# Tuning a nanobody against a bacterial DUF3303 domain-containing protein

Target, a bacterial DUF3303 domain-containing protein: MKYMIIERYRPGRVKEIYERFDAKGRMMPEGVKYIGSWINTDVTVCYQLMESDSEEKLQEWIRCWSDLVDFEIVPVISSATARGKVFTK

Starting nanobody (residues numbered sequentially, not by an antibody scheme): EVQLVESGGGLVQTGDSLRLSCAASGSDVGTLIMAWFRQAPGKQRELVARVIRGGRTQYADFAKVRFTISRDTAKQTVYLQMSSLRPEDTAVYYCAVQTLHGDYWGQGTQVTVSS

All structures and binding outcomes here are computed predictions, and none has been measured experimentally.

## 1. p.Leu100Phe

According to the prediction, p.Leu100Phe makes the binder far worse at holding the target. Leu100, in the binder's CDR3, rests against Ile17, Tyr18 and Phe21 of a target helix, and its backbone hydrogen-bonds to the target's Ser37. With phenylalanine, no reliable binding pose emerges. Both residues are hydrophobic, so shape is the likely problem. The starting sequence remains the working design.

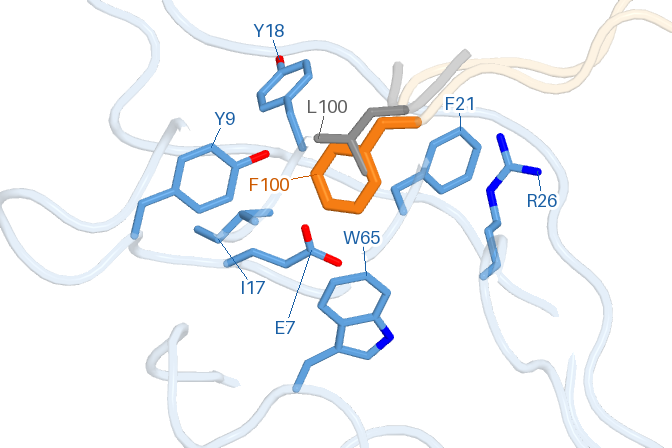
The p.Leu100Phe site with target residues including Ile17, Tyr18 and Phe21, showing the old side chain in gray, the new one in orange and the target's residues in blue. The close-ups each come from a single predicted structure, whose polar contacts are dashed; the text follows the consensus of the predictions, so the two can differ.

## 2. p.Ile33His

For the binder in complex with the target, p.Ile33His is predicted to enhance affinity. Ile33, in CDR1, contacts only the target's Phe21. Histidine keeps that contact, extends to Asp22 and Gly25, and hydrogen-bonds to the backbone of Phe21. A ring that can both pack and donate a hydrogen bond seems well suited to this spot, where the target helix gives way to a loop. His33 joins the working design.

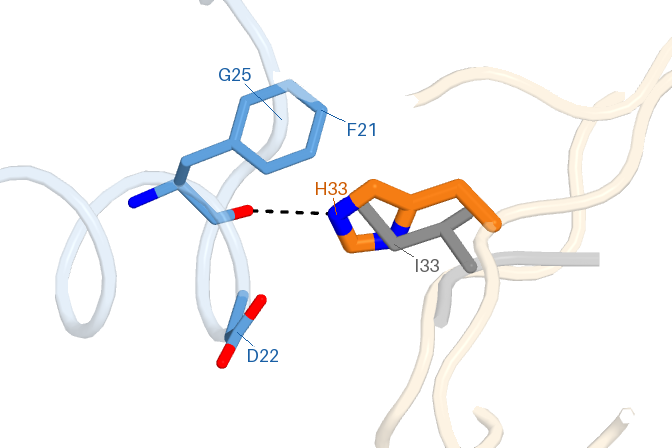
The p.Ile33His site with target residues Phe21, Asp22 and Gly25.

## 3. p.Thr99Tyr

Binding-wise, the p.Thr99Tyr variant is predicted to be improved. Before and after, this CDR3 position hydrogen-bonds through its backbone to Arg26 in a target loop. The contacts therefore do not explain the gain. Tyr99 is carried forward alongside His33.

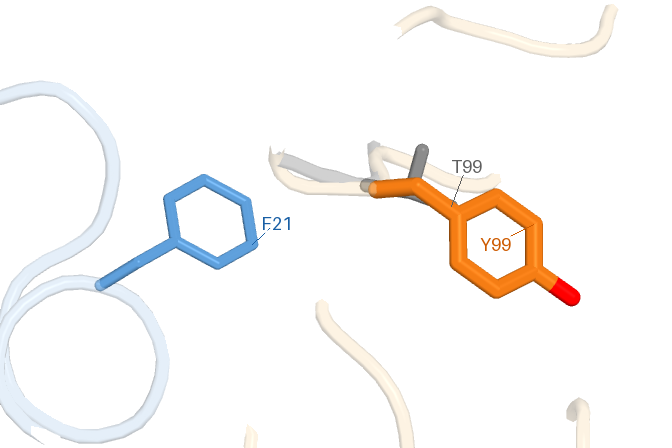
The p.Thr99Tyr site with target residue Phe21.

## 4. p.Tyr99Asp and p.Gly102Phe

Together, p.Tyr99Asp and p.Gly102Phe are predicted to make the binder much worse at holding the target. In the working design, both CDR3 positions bind through their backbones, Tyr99 to the target's Arg26 and Gly102 to its Tyr34. The variant cannot be placed on the target with any certainty. A new charge or a bulky ring could disturb that close approach, but the pair does not separate their effects. Neither is kept.

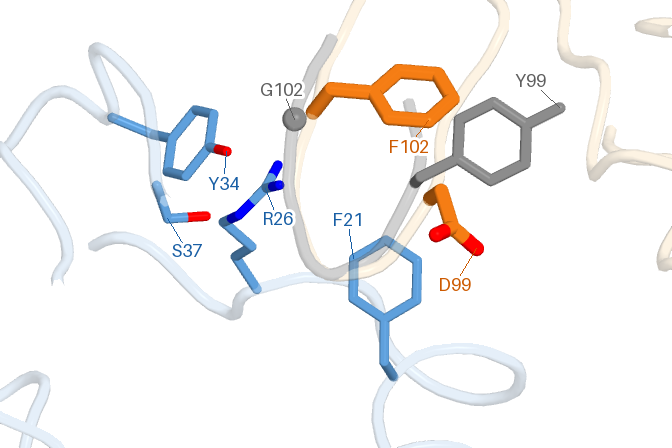
The p.Tyr99Asp and p.Gly102Phe sites with target residues Phe21, Arg26, Tyr34 and Ser37.

## 5. p.Leu100Tyr and p.Asp103Val

In the modelled complex, p.Leu100Tyr with p.Asp103Val is a strongly affinity-reducing change. The binder's Leu100 now lies against the target's Tyr18 and Phe21, while Asp103, also in CDR3, forms a salt bridge with the target's Arg26 and contacts Tyr34. The variant has no dependable pose. Tyrosine brings another ring to position 100 and valine removes the charge, so either could be responsible. The working design stands.

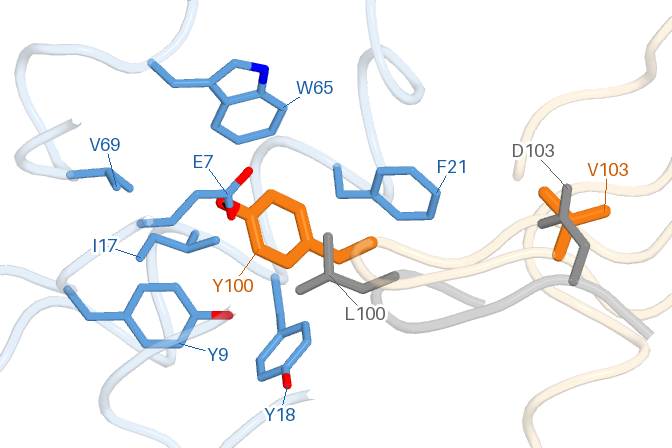
The p.Leu100Tyr and p.Asp103Val mutations with target residues including Ile17, Tyr18 and Phe21.

## 6. p.Gly54Phe and p.Gly102Ala

Predicted binding is impaired in the variant carrying p.Gly54Phe and p.Gly102Ala. Gly54, in CDR2, only grazes the target's Asp22, whereas phenylalanine rests against it. Ala102 retains the backbone hydrogen bond to the target's Tyr34, and the binder's His101 gains backbone bonds to Tyr34 and Ser37. These added contacts do not explain the decline, though losing either glycine may strain its loop. Both glycines stay.

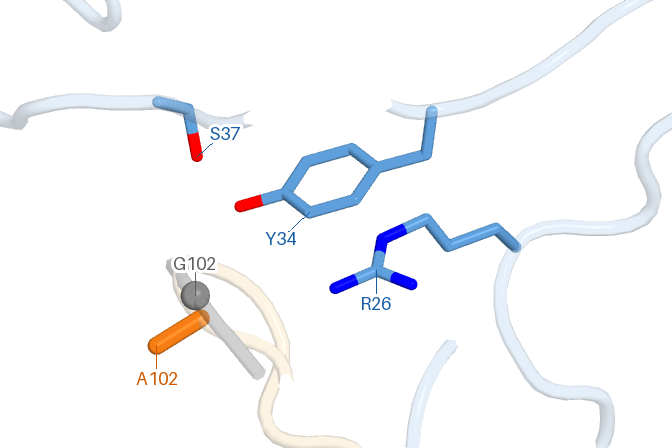
The p.Gly102Ala site with target residues Arg26, Tyr34 and Ser37.

## 7. p.Leu100Phe and p.Gly102Phe

According to the prediction, combining p.Leu100Phe and p.Gly102Phe leaves the binder far worse at holding the target. Leu100's packing against the target helix and Gly102's bond to the target's Tyr34 give way to an uncertain pose. Phe100 alone had the same effect in design 1, so this says little about Phe102, except that it offers no rescue. The pair is dropped.

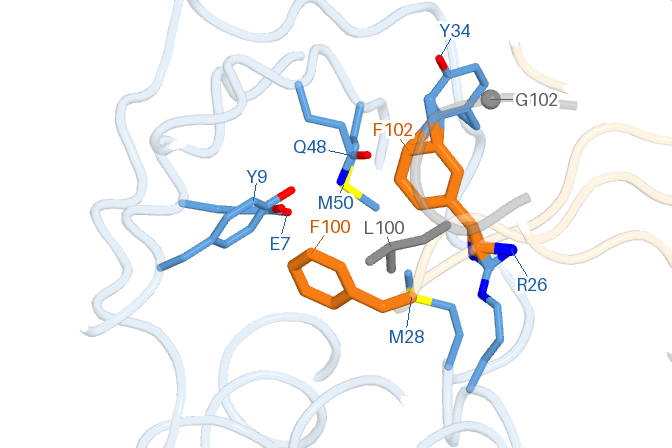
The p.Leu100Phe and p.Gly102Phe mutations with target residues including Tyr9, Arg26 and Tyr34.

## 8. p.Leu100Met and p.Gly102Pro

For the complex, p.Leu100Met with p.Gly102Pro is computed to be a large affinity-reducing change. No trustworthy pose remains to compare with Leu100's contacts to the target's Tyr18 and Phe21 or Gly102's bond to Tyr34. Methionine changes the hydrophobic shape, while proline restricts the backbone and lacks an amide hydrogen. Either might upset CDR3, and neither is adopted.

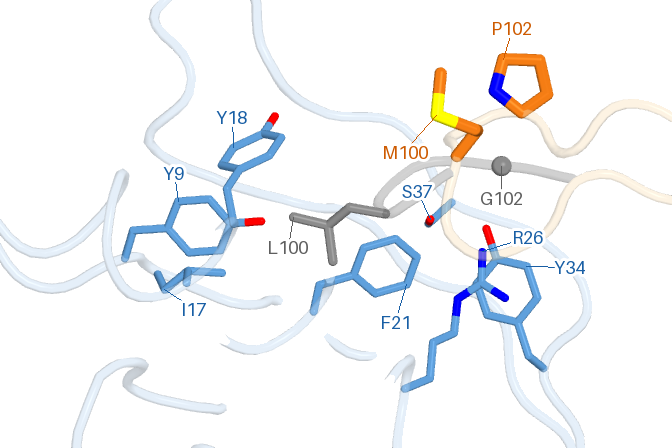
The p.Leu100Met and p.Gly102Pro variant laid onto the working design's pose, with target residues including Tyr18, Phe21 and Tyr34.

## 9. p.Arg53Tyr

Binding-wise, p.Arg53Tyr is predicted to impair the design. Arg53, in CDR2, lies against Asp22 of the target helix and forms a salt bridge with it. Tyrosine preserves the packing but cannot pair charges, and the binder's His33 also loses touch with the target's Gly25. The missing positive charge is a plausible cause, and Arg53 stays.

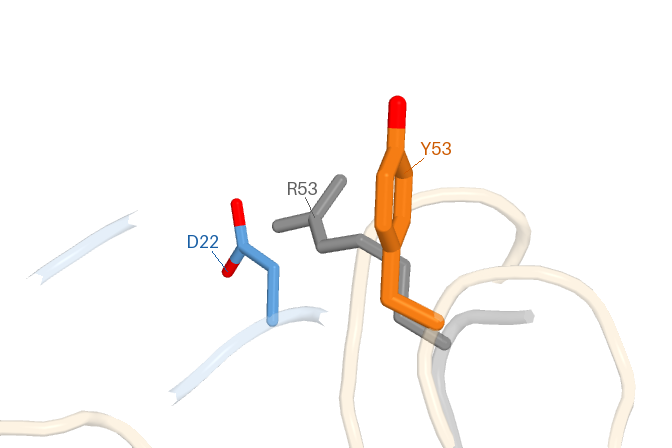
The p.Arg53Tyr site with target residue Asp22.

## 10. p.His33Ile

The reversion p.His33Ile is predicted to make the binder worse at holding the target. Isoleucine still meets the target's Phe21, but gives up the hydrogen bond to its backbone and the contacts with Asp22 and Gly25. This mirrors design 2 and suggests that histidine's advantage persists with Tyr99 present. His33 is retained.

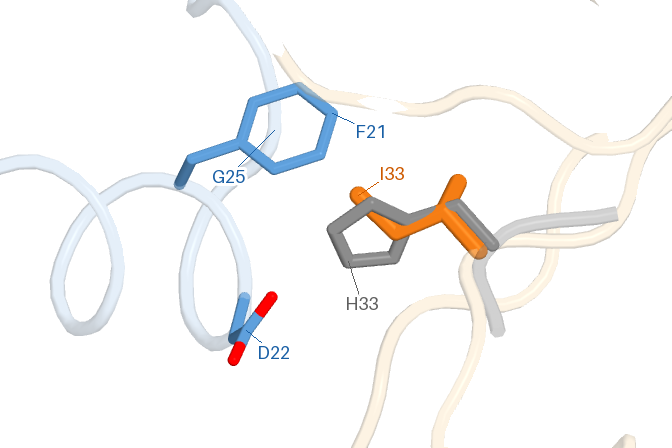
The p.His33Ile site with target residues Phe21, Asp22 and Gly25.

## 11. p.Arg53Lys

For the binder in complex with the target, p.Arg53Lys is predicted to be roughly affinity-neutral. Like arginine, lysine lies along the target's Asp22 and forms a salt bridge with it. Set beside the tyrosine result, this suggests that a positive charge on a flexible chain matters more than which residue supplies it. With no clear gain, the working design keeps Arg53.

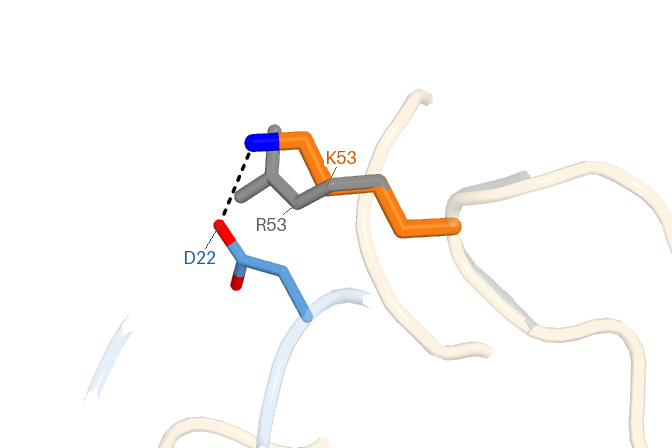
The p.Arg53Lys site with target residue Asp22.

## 12. p.Gly102Leu

Modelled binding of the p.Gly102Leu variant is severely impaired. Glycine hydrogen-bonds through its backbone to Tyr34 on a target strand, while leucine yields no credible pose. This time the mutation at position 102 is isolated. The site probably has little room for a side chain or needs glycine's backbone freedom, which also fits the paired designs containing phenylalanine, proline and alanine. Gly102 remains.

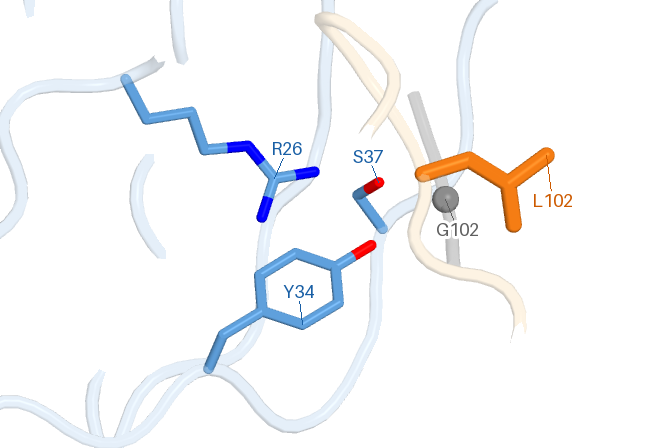
The p.Gly102Leu site with target residues Arg26, Tyr34 and Ser37.

## 13. p.Arg53Trp

According to the prediction, p.Arg53Trp makes the binder much worse at holding the target. Arginine's salt bridge to the target's Asp22 is no longer possible, and no convincing pose is found. Tyrosine also lacked the charge but cost less, so tryptophan's greater bulk may add a further penalty. The mutation is discarded.

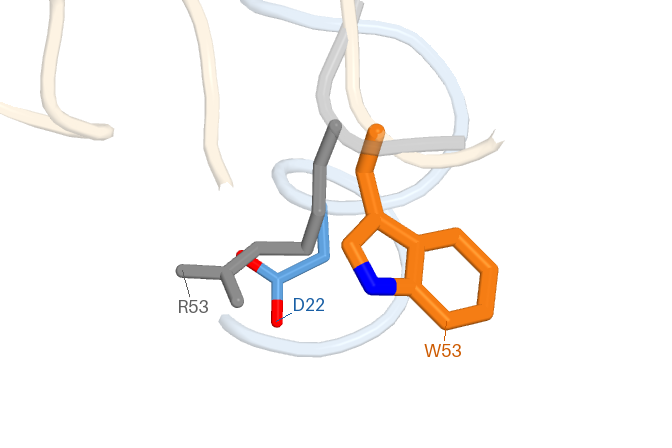
The p.Arg53Trp variant laid onto the working design's pose, with target residue Asp22.

## 14. p.His33Ile and p.Tyr99Leu

In the complex, p.His33Ile with p.Tyr99Leu is expected to reduce affinity. Ile33 contacts the target's Phe21 and Asp22 but loses Gly25 and the hydrogen bond. Leu99 keeps the backbone bond to the target's Arg26. Elsewhere, the binder's Ile52 settles against the target's Ala23, and its framework residue Gln44 loses a hydrogen bond to the target's Lys33. Since Ile33 alone was already unfavorable, leucine's own effect is unclear. Neither mutation is kept.

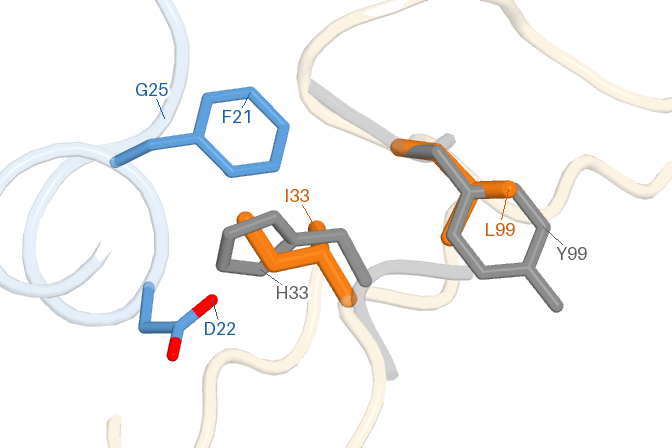
The p.His33Ile and p.Tyr99Leu mutations with target residues Phe21, Asp22 and Gly25.

## 15. p.His101Asn

Binding-wise, the p.His101Asn variant is predicted to be impaired. His101, in CDR3, hydrogen-bonds to the target's Tyr9 and Tyr18 and packs against the strand residues Tyr9, Ile39 and Cys46. Asparagine keeps only the bond to Tyr9 and the packing with Ile39, although the binder's Leu100 regains contact with the target's Ile17. The smaller, polar side chain probably fills this largely hydrophobic site less well. The working design is unchanged.

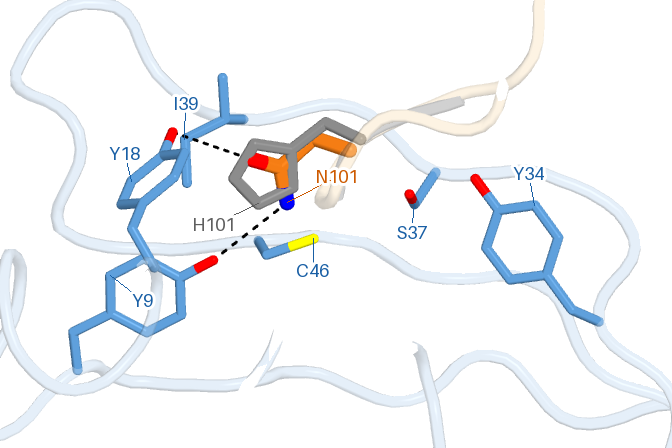
The p.His101Asn site with target residues including Tyr9, Tyr18, Ile39 and Cys46.

## 16. p.Asp103Ser

The prediction has p.Asp103Ser making the binder worse at holding the target. Aspartate pairs with the target's Arg26 and rests against Tyr34, whereas serine loses the salt bridge and only brushes Tyr34. A new backbone hydrogen bond from the binder's Leu100 to Arg26 apparently does not compensate. The negative charge seems to matter, and Asp103 stays.

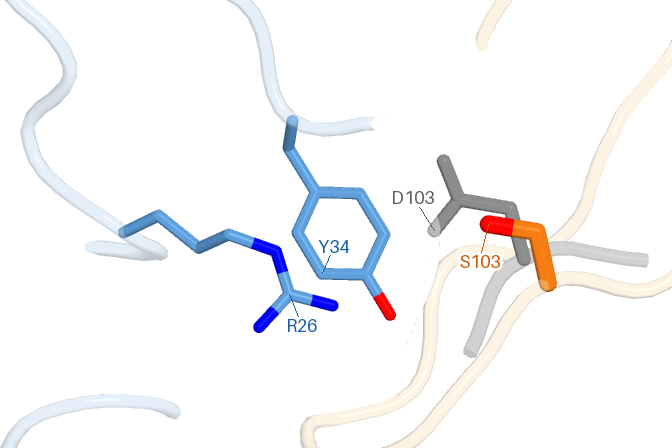
The p.Asp103Ser site with target residues Arg26 and Tyr34.

## 17. p.Ile52Leu and p.His101Ile

For the binder in complex with the target, p.Ile52Leu with p.His101Ile is predicted to enhance affinity. In CDR2, Ile52 only skims the target's Ala23 and Lys24, while leucine sits against Lys24. In CDR3, Ile101 gives up histidine's hydrogen bonds to the target's Tyr9 and Tyr18 and nestles against Trp38, Ile39 and Cys46. Nearby, the binder's His33 gains a hydrogen bond to the backbone of the target's Asp22, Leu100 contacts Ile17, and Gly102 gains a backbone bond to Arg26.

Hydrophobic filling may count for more than hydrogen bonding at position 101, which would also fit the asparagine result. Neither mutation is isolated, however, so the credit belongs to the pair. Both enter the working design.

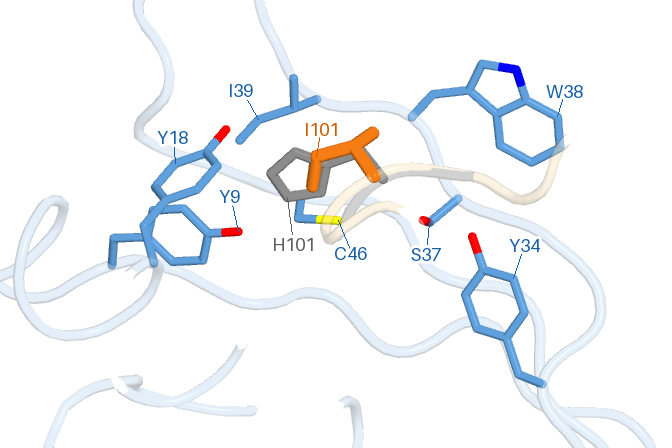
The p.His101Ile site with target residues including Tyr9, Tyr18, Trp38, Ile39 and Cys46.

## 18. p.Leu100Ile

Predicted binding is greatly impaired in the p.Leu100Ile variant. Leucine fits against the target's Ile17, Tyr18 and Phe21, yet its isomer gives no reliable pose. Isoleucine is the same size but branches closer to the backbone. Taken with phenylalanine, and the paired designs containing tyrosine and methionine, this suggests that the site depends on leucine's particular shape. Leu100 is retained.

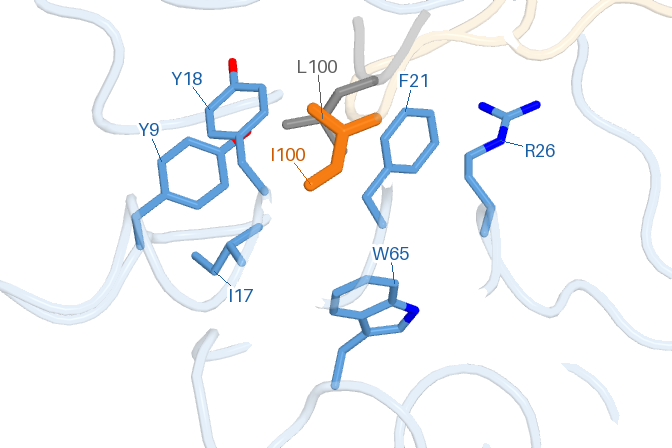
The p.Leu100Ile site with target residues including Ile17, Tyr18 and Phe21.

## 19. p.Asp103Leu

According to the prediction, p.Asp103Leu makes the binder far worse at holding the target. Aspartate's salt bridge with the target's Arg26 and contact with Tyr34 give way to an unresolved pose. Serine cost less in an earlier working design, so placing a hydrophobic group beside Arg26 may compound the loss of charge. The paired valine design is consistent with this. Asp103 remains.

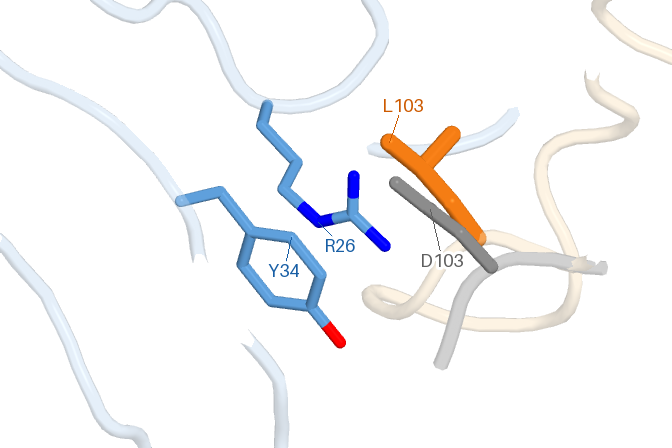
The p.Asp103Leu variant laid onto the working design's pose, with target residues Arg26 and Tyr34.

## The resulting design

The best design overall is design 17, which differs from the start by p.Ile33His, p.Ile52Leu, p.Thr99Tyr and p.His101Ile. It is predicted to bind far better than the starting nanobody, although confidence in its modelled interface is only moderate.

Final sequence: EVQLVESGGGLVQTGDSLRLSCAASGSDVGTLHMAWFRQAPGKQRELVARVLRGGRTQYADFAKVRFTISRDTAKQTVYLQMSSLRPEDTAVYYCAVQYLIGDYWGQGTQVTVSS

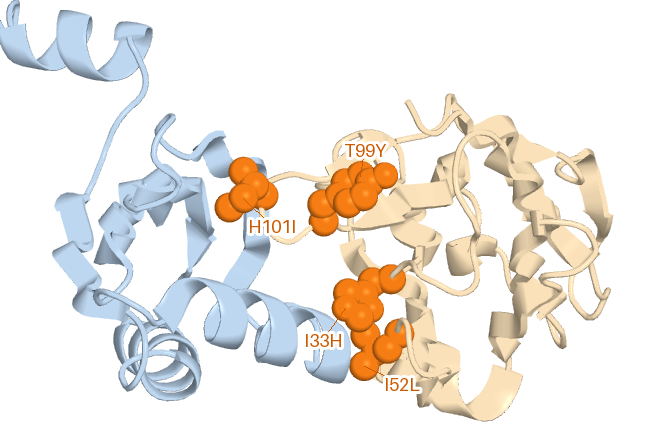
The whole final complex, with the target in pale blue, the binder in pale orange and the side chains that differ from the start as orange spheres.

## What this target wants from a binder

The predictions favor a closely fitted CDR3. Leucine at 100 meets the target's Ile17, Tyr18 and Phe21, glycine at 102 makes backbone bonds to Arg26 and Tyr34, and aspartate at 103 pairs with Arg26. Isoleucine at 101 suits the target's Trp38, Ile39 and Cys46, though its benefit appears only together with leucine at 52, against the target's Lys24. Tyrosine is preferred to threonine at 99, for reasons the contacts leave open.

Along the target helix, the predictions favor histidine at binder position 33, hydrogen-bonding to the backbone of Phe21 and Asp22, and arginine or lysine at 53 to pair with Asp22. In the framework, Gln44 hydrogen-bonds to the target's Lys33 and Asp61 lies near the like-charged target Glu30, but neither binder position is tested.

The predictions argue against aromatic rings at 53, a return to isoleucine at 33, asparagine at 101 and uncharged residues at 103. Above all, they disfavor bulk at 102 and replacing Leu100, even with a residue as similar as isoleucine.